The starting design is an antibody Fv modelled against a HicB-like antitoxin domain-containing protein.

Target sequence: MRYAVVIEKAEGNYSAYVPDLPGCVATGETVAAVEAEIREAIRFHIDGLKDDGLPAPAPTSLAVSIET

Starting Fv: VH: EVQLLESGGGLVQPGGSLRLSCAASGFTLILYRTSWVRQAPGKGLEWVSSIYGPPDYTYYADSVKGRFTISRDNSKNTLYLQMNSLRAEDTAVYYCARGSSYRTRDRNALVVWGQGTTVTVSS VL: QAVLTQPASLSASPGASASLTCTLRSGIRVSRRSIYWYQQKPGSPPQYLLRYGSDSDKQQGSGVPSRFSGSKDASANAGILLISGLQSEDEADYYCMIALTYGAVFGGGTKLTVL

Predicted structure:
């Protein structure tokens, strides 16, 4: 499955969140680090939903970059 | 040093409103689940509400849903609990708490606790 | 129907060991959960003691003596807090907790009396 991820510059680091997985977040000191962390966070979040008896939301969001 | 400091408790009449604050230091609120937990006199611990994000995702115990609103001001690194339509059963010590590291399955855990602020709902 | 069940009270002698249980409701497997333990003394906030997921996945709270330890009894579907070498200062209320994706659930607490 492919989930869209948004990475933002935060104070002193980067943060990431997953629009289709409420509360799935990660941080990292670099873009590459936060990308690795959010990949693991997604797996952990989906496993947690399964353990709680909840369905994992389907990925319905896309992230794009638009030149203006 | 990681710290949480609650304030804003007090005496309020049934049907009234009160806003609790929790000032966080030593960590960035936006990166953690932070929670309110309450304890009525002589009773056990009850999870009330949690927030994390961005975007902000909020969750509430059924006993407070529709009456309480959790929020935060990231520029002040402060967590809030707006309590409306207060009832006698909301009388409790209210604690704020932070989970463990964002990297673990246990990031929702309540590892750091504040000292609490007392809310009394009485006519 | 309670998600987590703890006995209301437990007594043990100084120097002995106490085993505090936290039983998960049917349908929630202790093998898939980390069990969190908290100590609370009268007039004070709860203090985090430890988390036990497995022998290779556990955490002692800051400053918590090693005589506090966690384990699981899979056949009873329960988490266990073991306190060895009981001291009078261990007299307190003890809560277990599990973290959910969207919340947390506490047990009702056990009052431990020493002596």
């Amino acid at each position: 499955m492919r989930y869209a991820v948004v990475i933002e510059k935060a104070e002193g680091n980067y943060s990431a969140y997953v629009p289709d997985l409420p509360g799935c977040v990660a941080t990292g000191e670099t873009v590459a680090a936060v990308e690795a962390e959010i990949r693991e966070a997604i797996r952990f979040h989906i496993d947690g939903l399964k353990d709680d008896g909840l369905p994992a939301p389907a990925p319905t969001s896309l992230a794009v970059s638009i030149e203006t | 040093e990681v710290q949480l400091l609650e304030s804003g408790g007090g005496l309020v009449q049934p049907g009234g409103s009160l806003r609790l604050s929790c000032a966080a230091s030593g960590f960035t609120l936006i990166l953690y689940r932070t929670s309110w937990v309450r304890q009525a006199p002589g009773k056990g611990l009850e999870w009330v509400s949690s927030i994390y994000g961005p975007p902000d995702y909020t969750y509430y115990a059924d006993s407070v849903k529709g009456r309480f609103t959790i929020s935060r001001d990231n520029s002040k690194n402060t967590l809030y609990l707006q309590m409306n339509s207060l009832r006698a059963e909301d009388t409790a010590v209210y604690y704020c708490a932070r989970g463990s590291s964002y990297r673990t399955r246990d990031r929702n855990a309540l590892v750091v606790w504040g000292q609490g602020t007392t809310v009394t709902v009485s006519s | 129907q309670a998600v987590l069940t703890q006995p209301a009270s437990l007594s043990a002698s100084p120097g002995a060991s106490a085993s505090l249980t936290c039983t998960l409701r049917s349908g929630i497997r202790v093998s898939r959960r980390s069990i969190y333990w908290y100590q609370q003394k009268p007039g004070s906030p709860p203090q985090y003691l430890l988390r036990y997921g497995s022998d290779s996945d556990k955490q002692q709270g800051s400053g918590v003596p090693s005589r506090f330890s966690g384990s699981k009894d899979a056949s009873a579907n329960a988490g266990i807090l073991l306190i060895s070498g009981l001291q009078s200062e261990d007299e307190a209320d003890y809560y277990c907790m599990i973290a959910l994706t969207y919340g947390a659930v506490f047990g009702g607490g056990t009052k431990l009396t020493v002596l």

Numbering runs sequentially along each chain rather than by an antibody scheme. The heavy-chain loops CDR-H1 and CDR-H2 lie against the target's strands and the loop at Pro22 and Gly23, while CDR-H3 reaches Phe44 on a target helix. Further along that helix, light-chain Arg32 and Arg33 pair with target Asp51 and Asp52, and CDR-L3 covers target His45, Leu49 and Leu54. All structures and outcomes here are computed, and none has been checked by experiment. Each mutant is built on and compared with the reference, the best design so far.

The first mutant combines heavy-chain L31Y with light-chain Y102A. The CDR-H1 leucine rests on target Thr27, while the CDR-L3 tyrosine lies against target His45, Leu49 and Leu54 and hydrogen-bonds to His45 and the Pro22 backbone. Predicted binding is far weaker, and the complex cannot be placed reliably. Removing the well-engaged ring is the likelier cause, though the swaps are not separated.

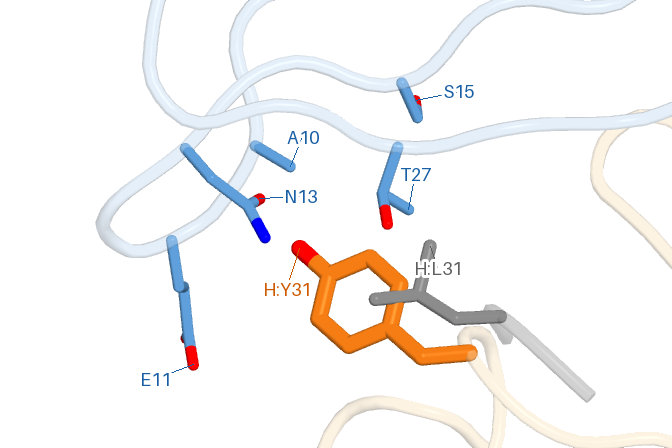
Heavy-chain L31Y is overlaid on the earlier pose, with the old side chain gray, the new one orange and target residues, including Asn13 and Thr27, blue. Here and below, any dashes link polar atoms that lie close in one sampled model; only those that persist from model to model count as bonds in the text.

Next come heavy-chain P54I and Y57F, both in CDR-H2, with light-chain T101R. The proline grazes target Glu8, Tyr17 and Val25, and the tyrosine covers target Pro22 and Gly23. The threonine nestles against target His45 and Leu49, hydrogen-bonding to Asp52 and the Gly48 backbone. The set is predicted to be severely damaging. No dependable pose emerges; arginine may be too long for the threonine's niche, but any of the swaps could contribute.

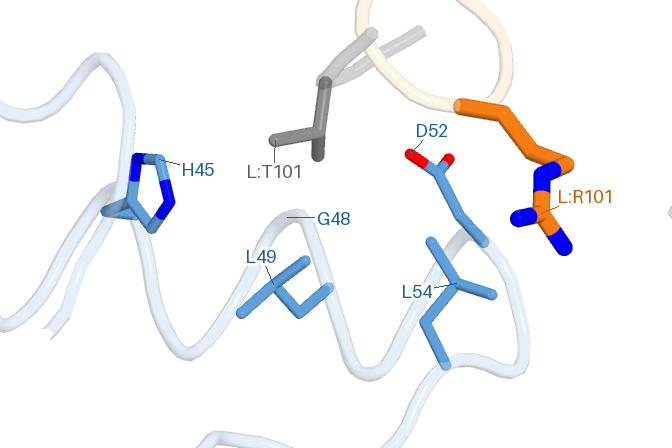
Light-chain T101R is overlaid on the earlier pose among target His45, Gly48, Leu49 and Asp52.

Heavy-chain T104S removes a methyl group from a CDR-H3 residue that only brushes target Phe44. Predicted binding is essentially unchanged, and the reference stays. Serine makes the same marginal contact, so the methyl seems to matter little.

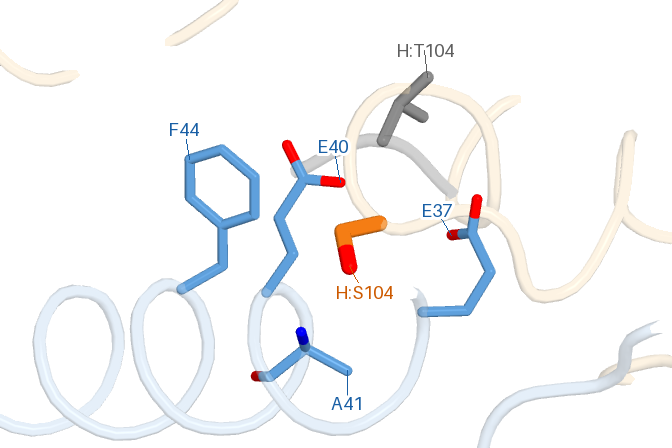
Heavy-chain T104S is shown with target Glu37, Glu40, Ala41 and Phe44.

At the same position beside target Phe44, heavy-chain T104A drops the hydroxyl as well. This is predicted to be advantageous and becomes the reference. Alanine settles against target Glu40, Ala41 and Phe44, and heavy-chain Arg105 gains a salt bridge to Glu40. Since serine does not help, losing the hydroxyl, which is costly to bury unpaired, probably lets the loop approach the helix.

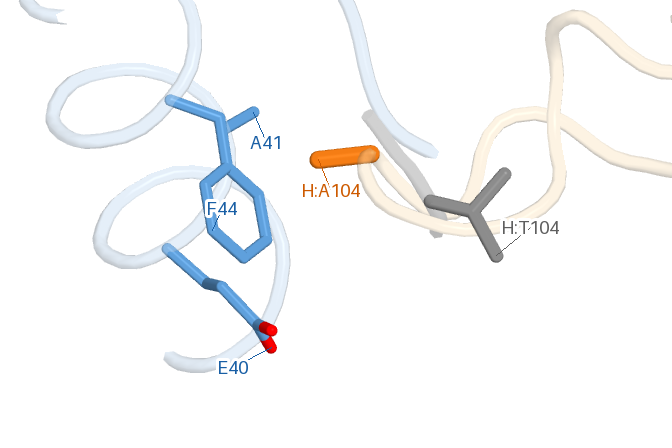
Heavy-chain T104A is shown with target Glu40, Ala41 and Phe44.

Heavy-chain R103H is paired with light-chain L100N. In the reference, the CDR-H3 arginine forms a salt bridge with target Glu37, and the CDR-L3 leucine leans on target Asp52. Predicted binding is weaker. Both replacements hardly reach those partners, and light-chain Tyr102 loses its packing on target Leu54. Histidine, shorter and mostly neutral, is plausibly a poor substitute in the ion pair, though the asparagine may share the blame.

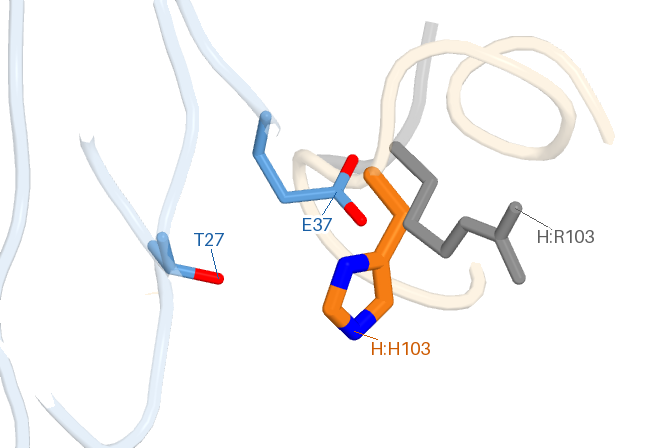
Heavy-chain R103H appears beside target Thr27 and Glu37.

Light-chain Y102L puts a branched aliphatic side chain in place of the ring that contacts target His45, Leu49, Leu54 and the Pro22 backbone. The swap is predicted to be highly damaging and leaves the pose uncertain. Hydrophobicity alone apparently falls short here, perhaps because leucine lacks the ring's reach and flat face.

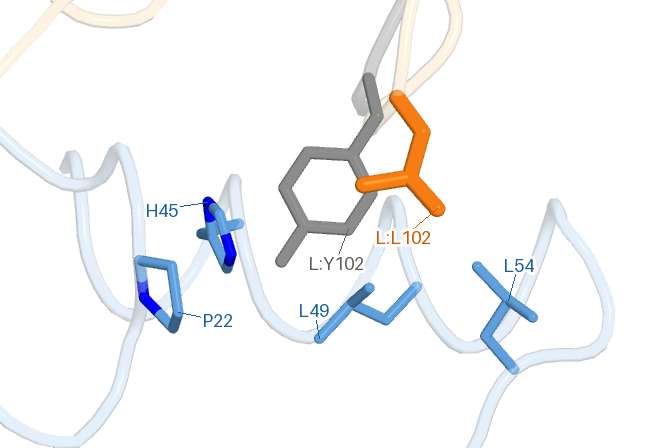
Light-chain Y102L is drawn with target Pro22, His45, Leu49 and Leu54.

In CDR-H3, heavy-chain Y102L and A104P replace a tyrosine lying on target Thr27 and the alanine against target Glu40, Ala41 and Phe44. The pair is predicted to be tolerated, without displacing the reference. Leucine keeps the Thr27 contact, proline keeps Ala41 and Phe44, and light-chain Tyr102 regains a hydrogen bond to target His45. Both nonpolar replacements seem to do much the same job as their predecessors.

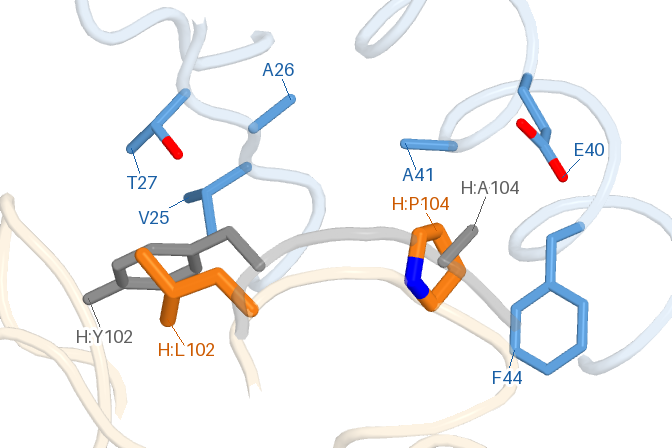
Heavy-chain A104P and Y102L are shown with target residues including Thr27, Ala41 and Phe44.

Light-chain Y102F removes just the hydroxyl that bonds to the backbone of target Pro22. Predicted binding is stronger, and this mutant takes over as the reference. Phenylalanine gives up that bond but still lies against target His45, Leu49 and Leu54. Taken with the leucine result, this suggests that the ring is what counts, and that the hydrogen bond does not repay the cost of desolvating the hydroxyl.

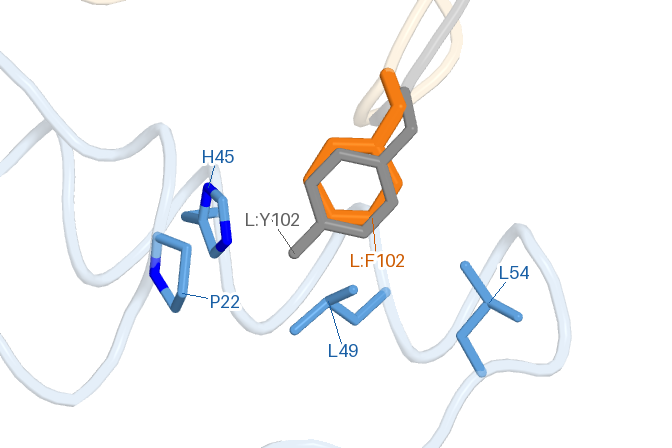
Light-chain Y102F appears among target Pro22, His45, Leu49 and Leu54.

The next mutant carries light-chain R32G and L100R. The CDR-L1 arginine is salt-bridged to target Asp51, and the leucine contacts target Asp52. Together the swaps make predicted binding much weaker. Only glancing contacts with the aspartates remain at these positions, and light-chain Phe102 comes off target His45. The lost salt bridge is a likely cost, and the new arginine forms no replacement despite the nearby acid.

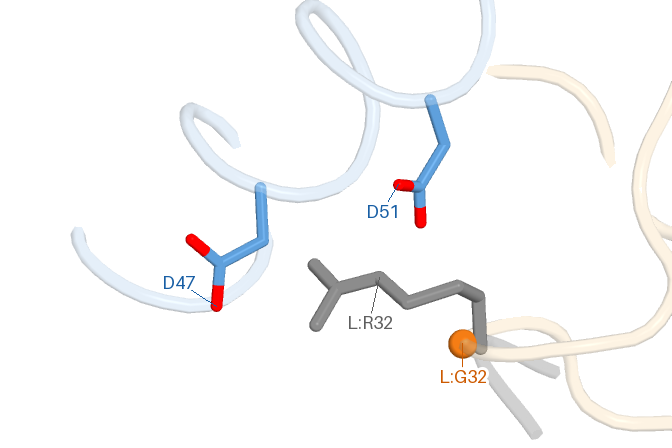
Light-chain R32G is shown with target Asp47 and Asp51.

Light-chain R33K alters the neighbouring arginine, which lies along target Asp51, hydrogen-bonds to its backbone and pairs with Asp52. It is predicted to be damaging. Lysine keeps the salt bridge but loses the Asp51 contacts, and heavy-chain Pro54 no longer rests on target Ser15. The broad guanidinium group seems to supply bonding that charge alone cannot.

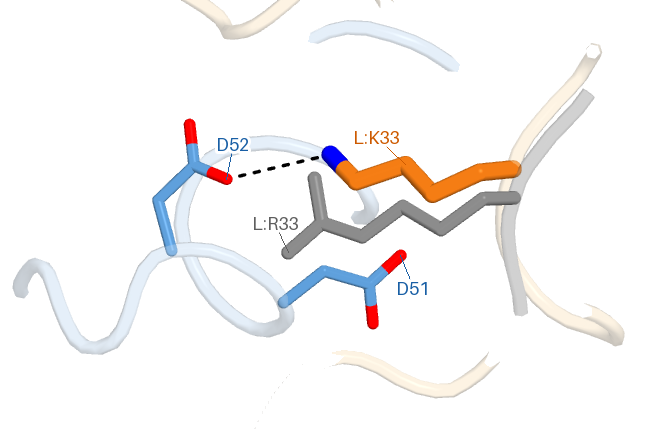
Light-chain R33K is drawn beside target Asp51 and Asp52.

Heavy-chain G53W adds an indole to CDR-H2 where glycine just skims target Val25. Predicted binding is far weaker. Tryptophan reaches target Ser15, but heavy-chain Tyr57 loses its packing on target Val25, as does light-chain Phe102 on target His45. The bulk probably shifts the Fv or distorts a loop that needs glycine's flexibility.

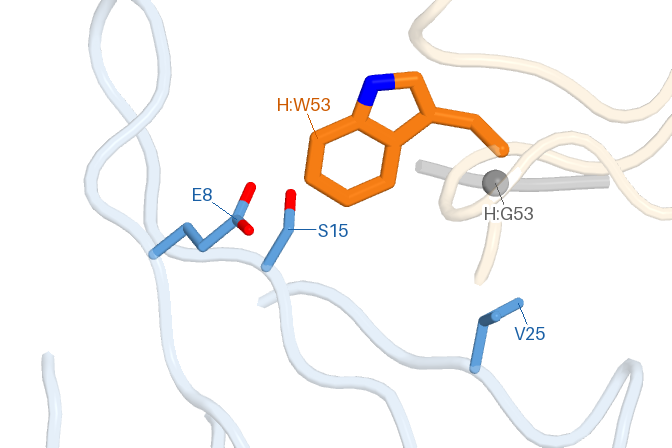
Heavy-chain G53W is shown with target Glu8, Ser15 and Val25.

Heavy-chain Y52I, S100K and Y102L arrive together. In the reference, heavy-chain Tyr52 sits on target Gly23, heavy-chain Ser100 has no persistent contact, and heavy-chain Tyr102 only grazes target Thr27, Glu29 and Glu37. The combination is predicted to be advantageous and is carried forward. Isoleucine meets target Val25, leucine spans Val25, Ala26 and Thr27, and lysine finds no steady partner. Meanwhile, heavy-chain Ala104 loses a backbone hydrogen bond to target Glu37 and its packing on Glu40, and light-chain Phe102 leaves target His45. Better nonpolar coverage of the strand may outweigh those losses, but no single swap can be credited, particularly as Y102L brings no gain when paired with A104P.

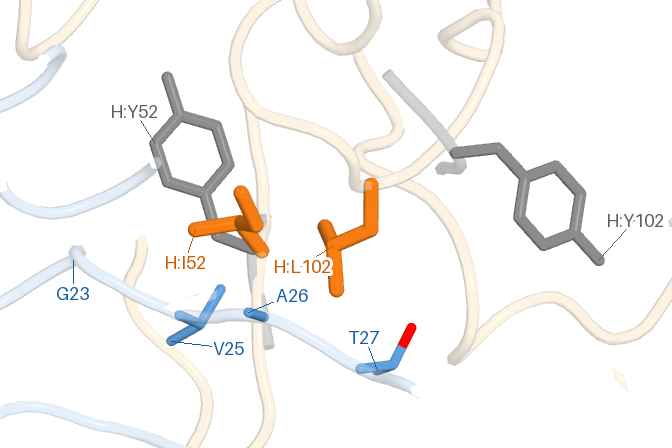
Heavy-chain Y102L and Y52I are shown by target Gly23, Val25, Ala26 and Thr27, with the old binder overlaid on the new pose.

In CDR-H1, heavy-chain L31Q and R33K replace a leucine that now just brushes target Asn13 and Thr27 and an arginine with no lasting target contact. Predicted binding is stronger, so both swaps enter the reference. Glutamine scarcely reaches Asn13, lysine remains unengaged, and heavy-chain Arg105 loses its salt bridge to target Glu40. The contacts do not explain this gain.

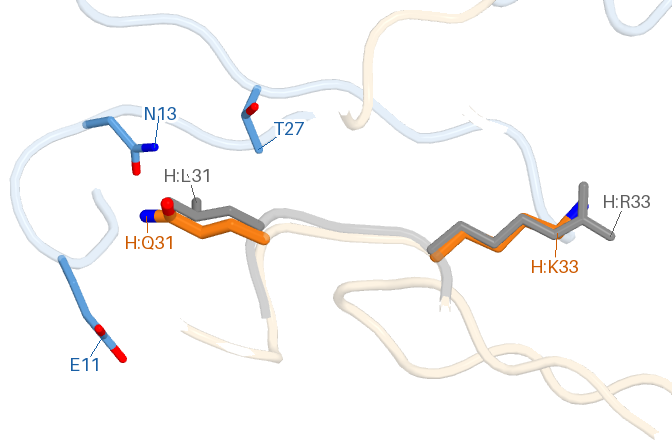
Heavy-chain L31Q and R33K appear with target Glu11, Asn13 and Thr27.

Heavy-chain L102G and R105E change the leucine on target Val25 and Thr27 and the arginine on target Phe44. This pair is predicted to be damaging. Glycine loses hold of the strand, glutamate still lies on Phe44, and heavy-chain Arg103 parts from target Glu37. Lost packing, a negative charge near an acidic helix face, or both could be responsible.

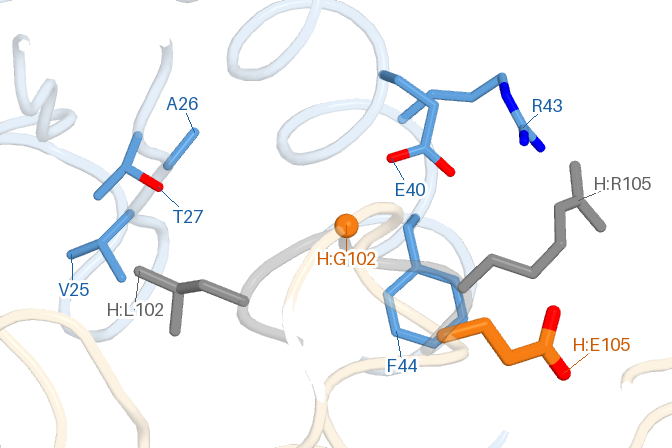
Heavy-chain R105E and L102G are drawn with target residues including Val25, Thr27, Glu40 and Phe44.

Light-chain T101I replaces the threonine that sits against target His45 and Leu49 and hydrogen-bonds to Asp52 and the Gly48 and Leu49 backbones. Predicted binding is about the same, and the reference keeps threonine. Isoleucine retains the bond from its own backbone to target Asp52 and fits against His45, Gly48, Leu49 and Asp52, while heavy-chain Arg105 recovers its salt bridge to target Glu40. These gains appear to offset the lost side-chain hydrogen bonds.

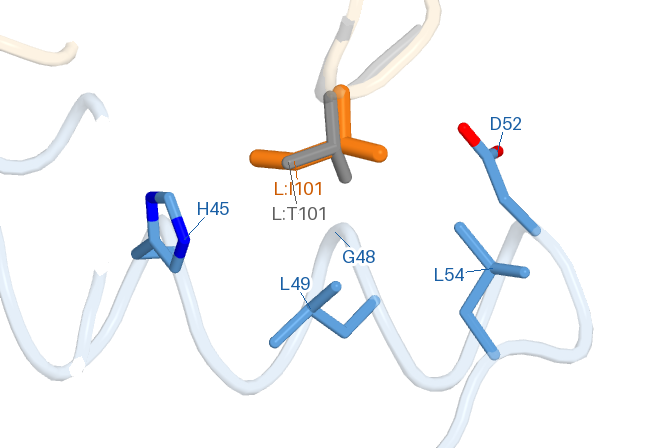
Light-chain T101I is shown among target His45, Gly48, Leu49 and Asp52.

The best design overall carries heavy-chain L31Q, R33K, Y52I, S100K, Y102L and T104A with light-chain Y102F. Its interface is modelled with confidence, and its predicted binding is far stronger than that of the start.

Final Fv: VH: EVQLLESGGGLVQPGGSLRLSCAASGFTLIQYKTSWVRQAPGKGLEWVSSIIGPPDYTYYADSVKGRFTISRDNSKNTLYLQMNSLRAEDTAVYYCARGKSLRARDRNALVVWGQGTTVTVSS VL: QAVLTQPASLSASPGASASLTCTLRSGIRVSRRSIYWYQQKPGSPPQYLLRYGSDSDKQQGSGVPSRFSGSKDASANAGILLISGLQSEDEADYYCMIALTFGAVFGGGTKLTVL

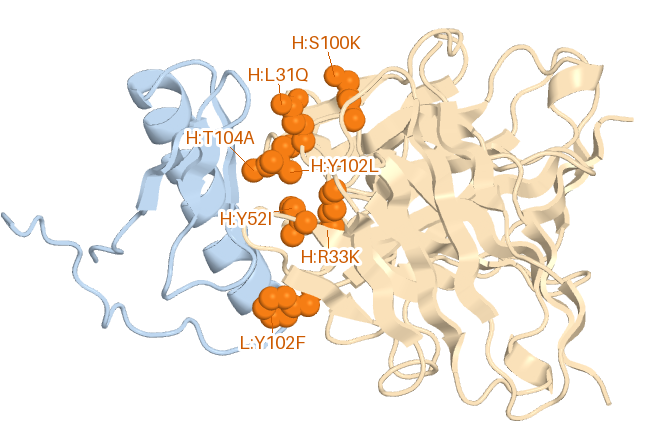
The whole final complex has the target in pale blue and the binder in pale orange, with side chains that differ from the start as orange spheres.

For this target, the predictions favor a binder that holds both the helix and the neighbouring strands. At the helix's acidic end, that means arginines at light-chain 32 and 33 for target Asp51 and Asp52, with leucine retained at light-chain 100. Light-chain 101 suits a β-branched threonine or isoleucine, and light-chain 102 wants an aromatic ring, preferably phenylalanine, against target Leu49 and Leu54. Earlier along the helix, they favor arginine at heavy-chain 103 for target Glu37 and a compact nonpolar residue at heavy-chain 104 for target Ala41 and Phe44. Over the strand at target Val25 to Thr27, aliphatic side chains at heavy-chain 52 and 102 fare well, with heavy-chain Tyr57 covering the adjacent loop. The evidence for these strand and loop contacts, heavy-chain 103 and light-chain 100 comes only from combined swaps. The predictions argue against bulk at heavy-chain 53, losing the ring at light-chain 102, and replacing the arginines that pair with the target's acids, even with lysine in the case of light-chain 33.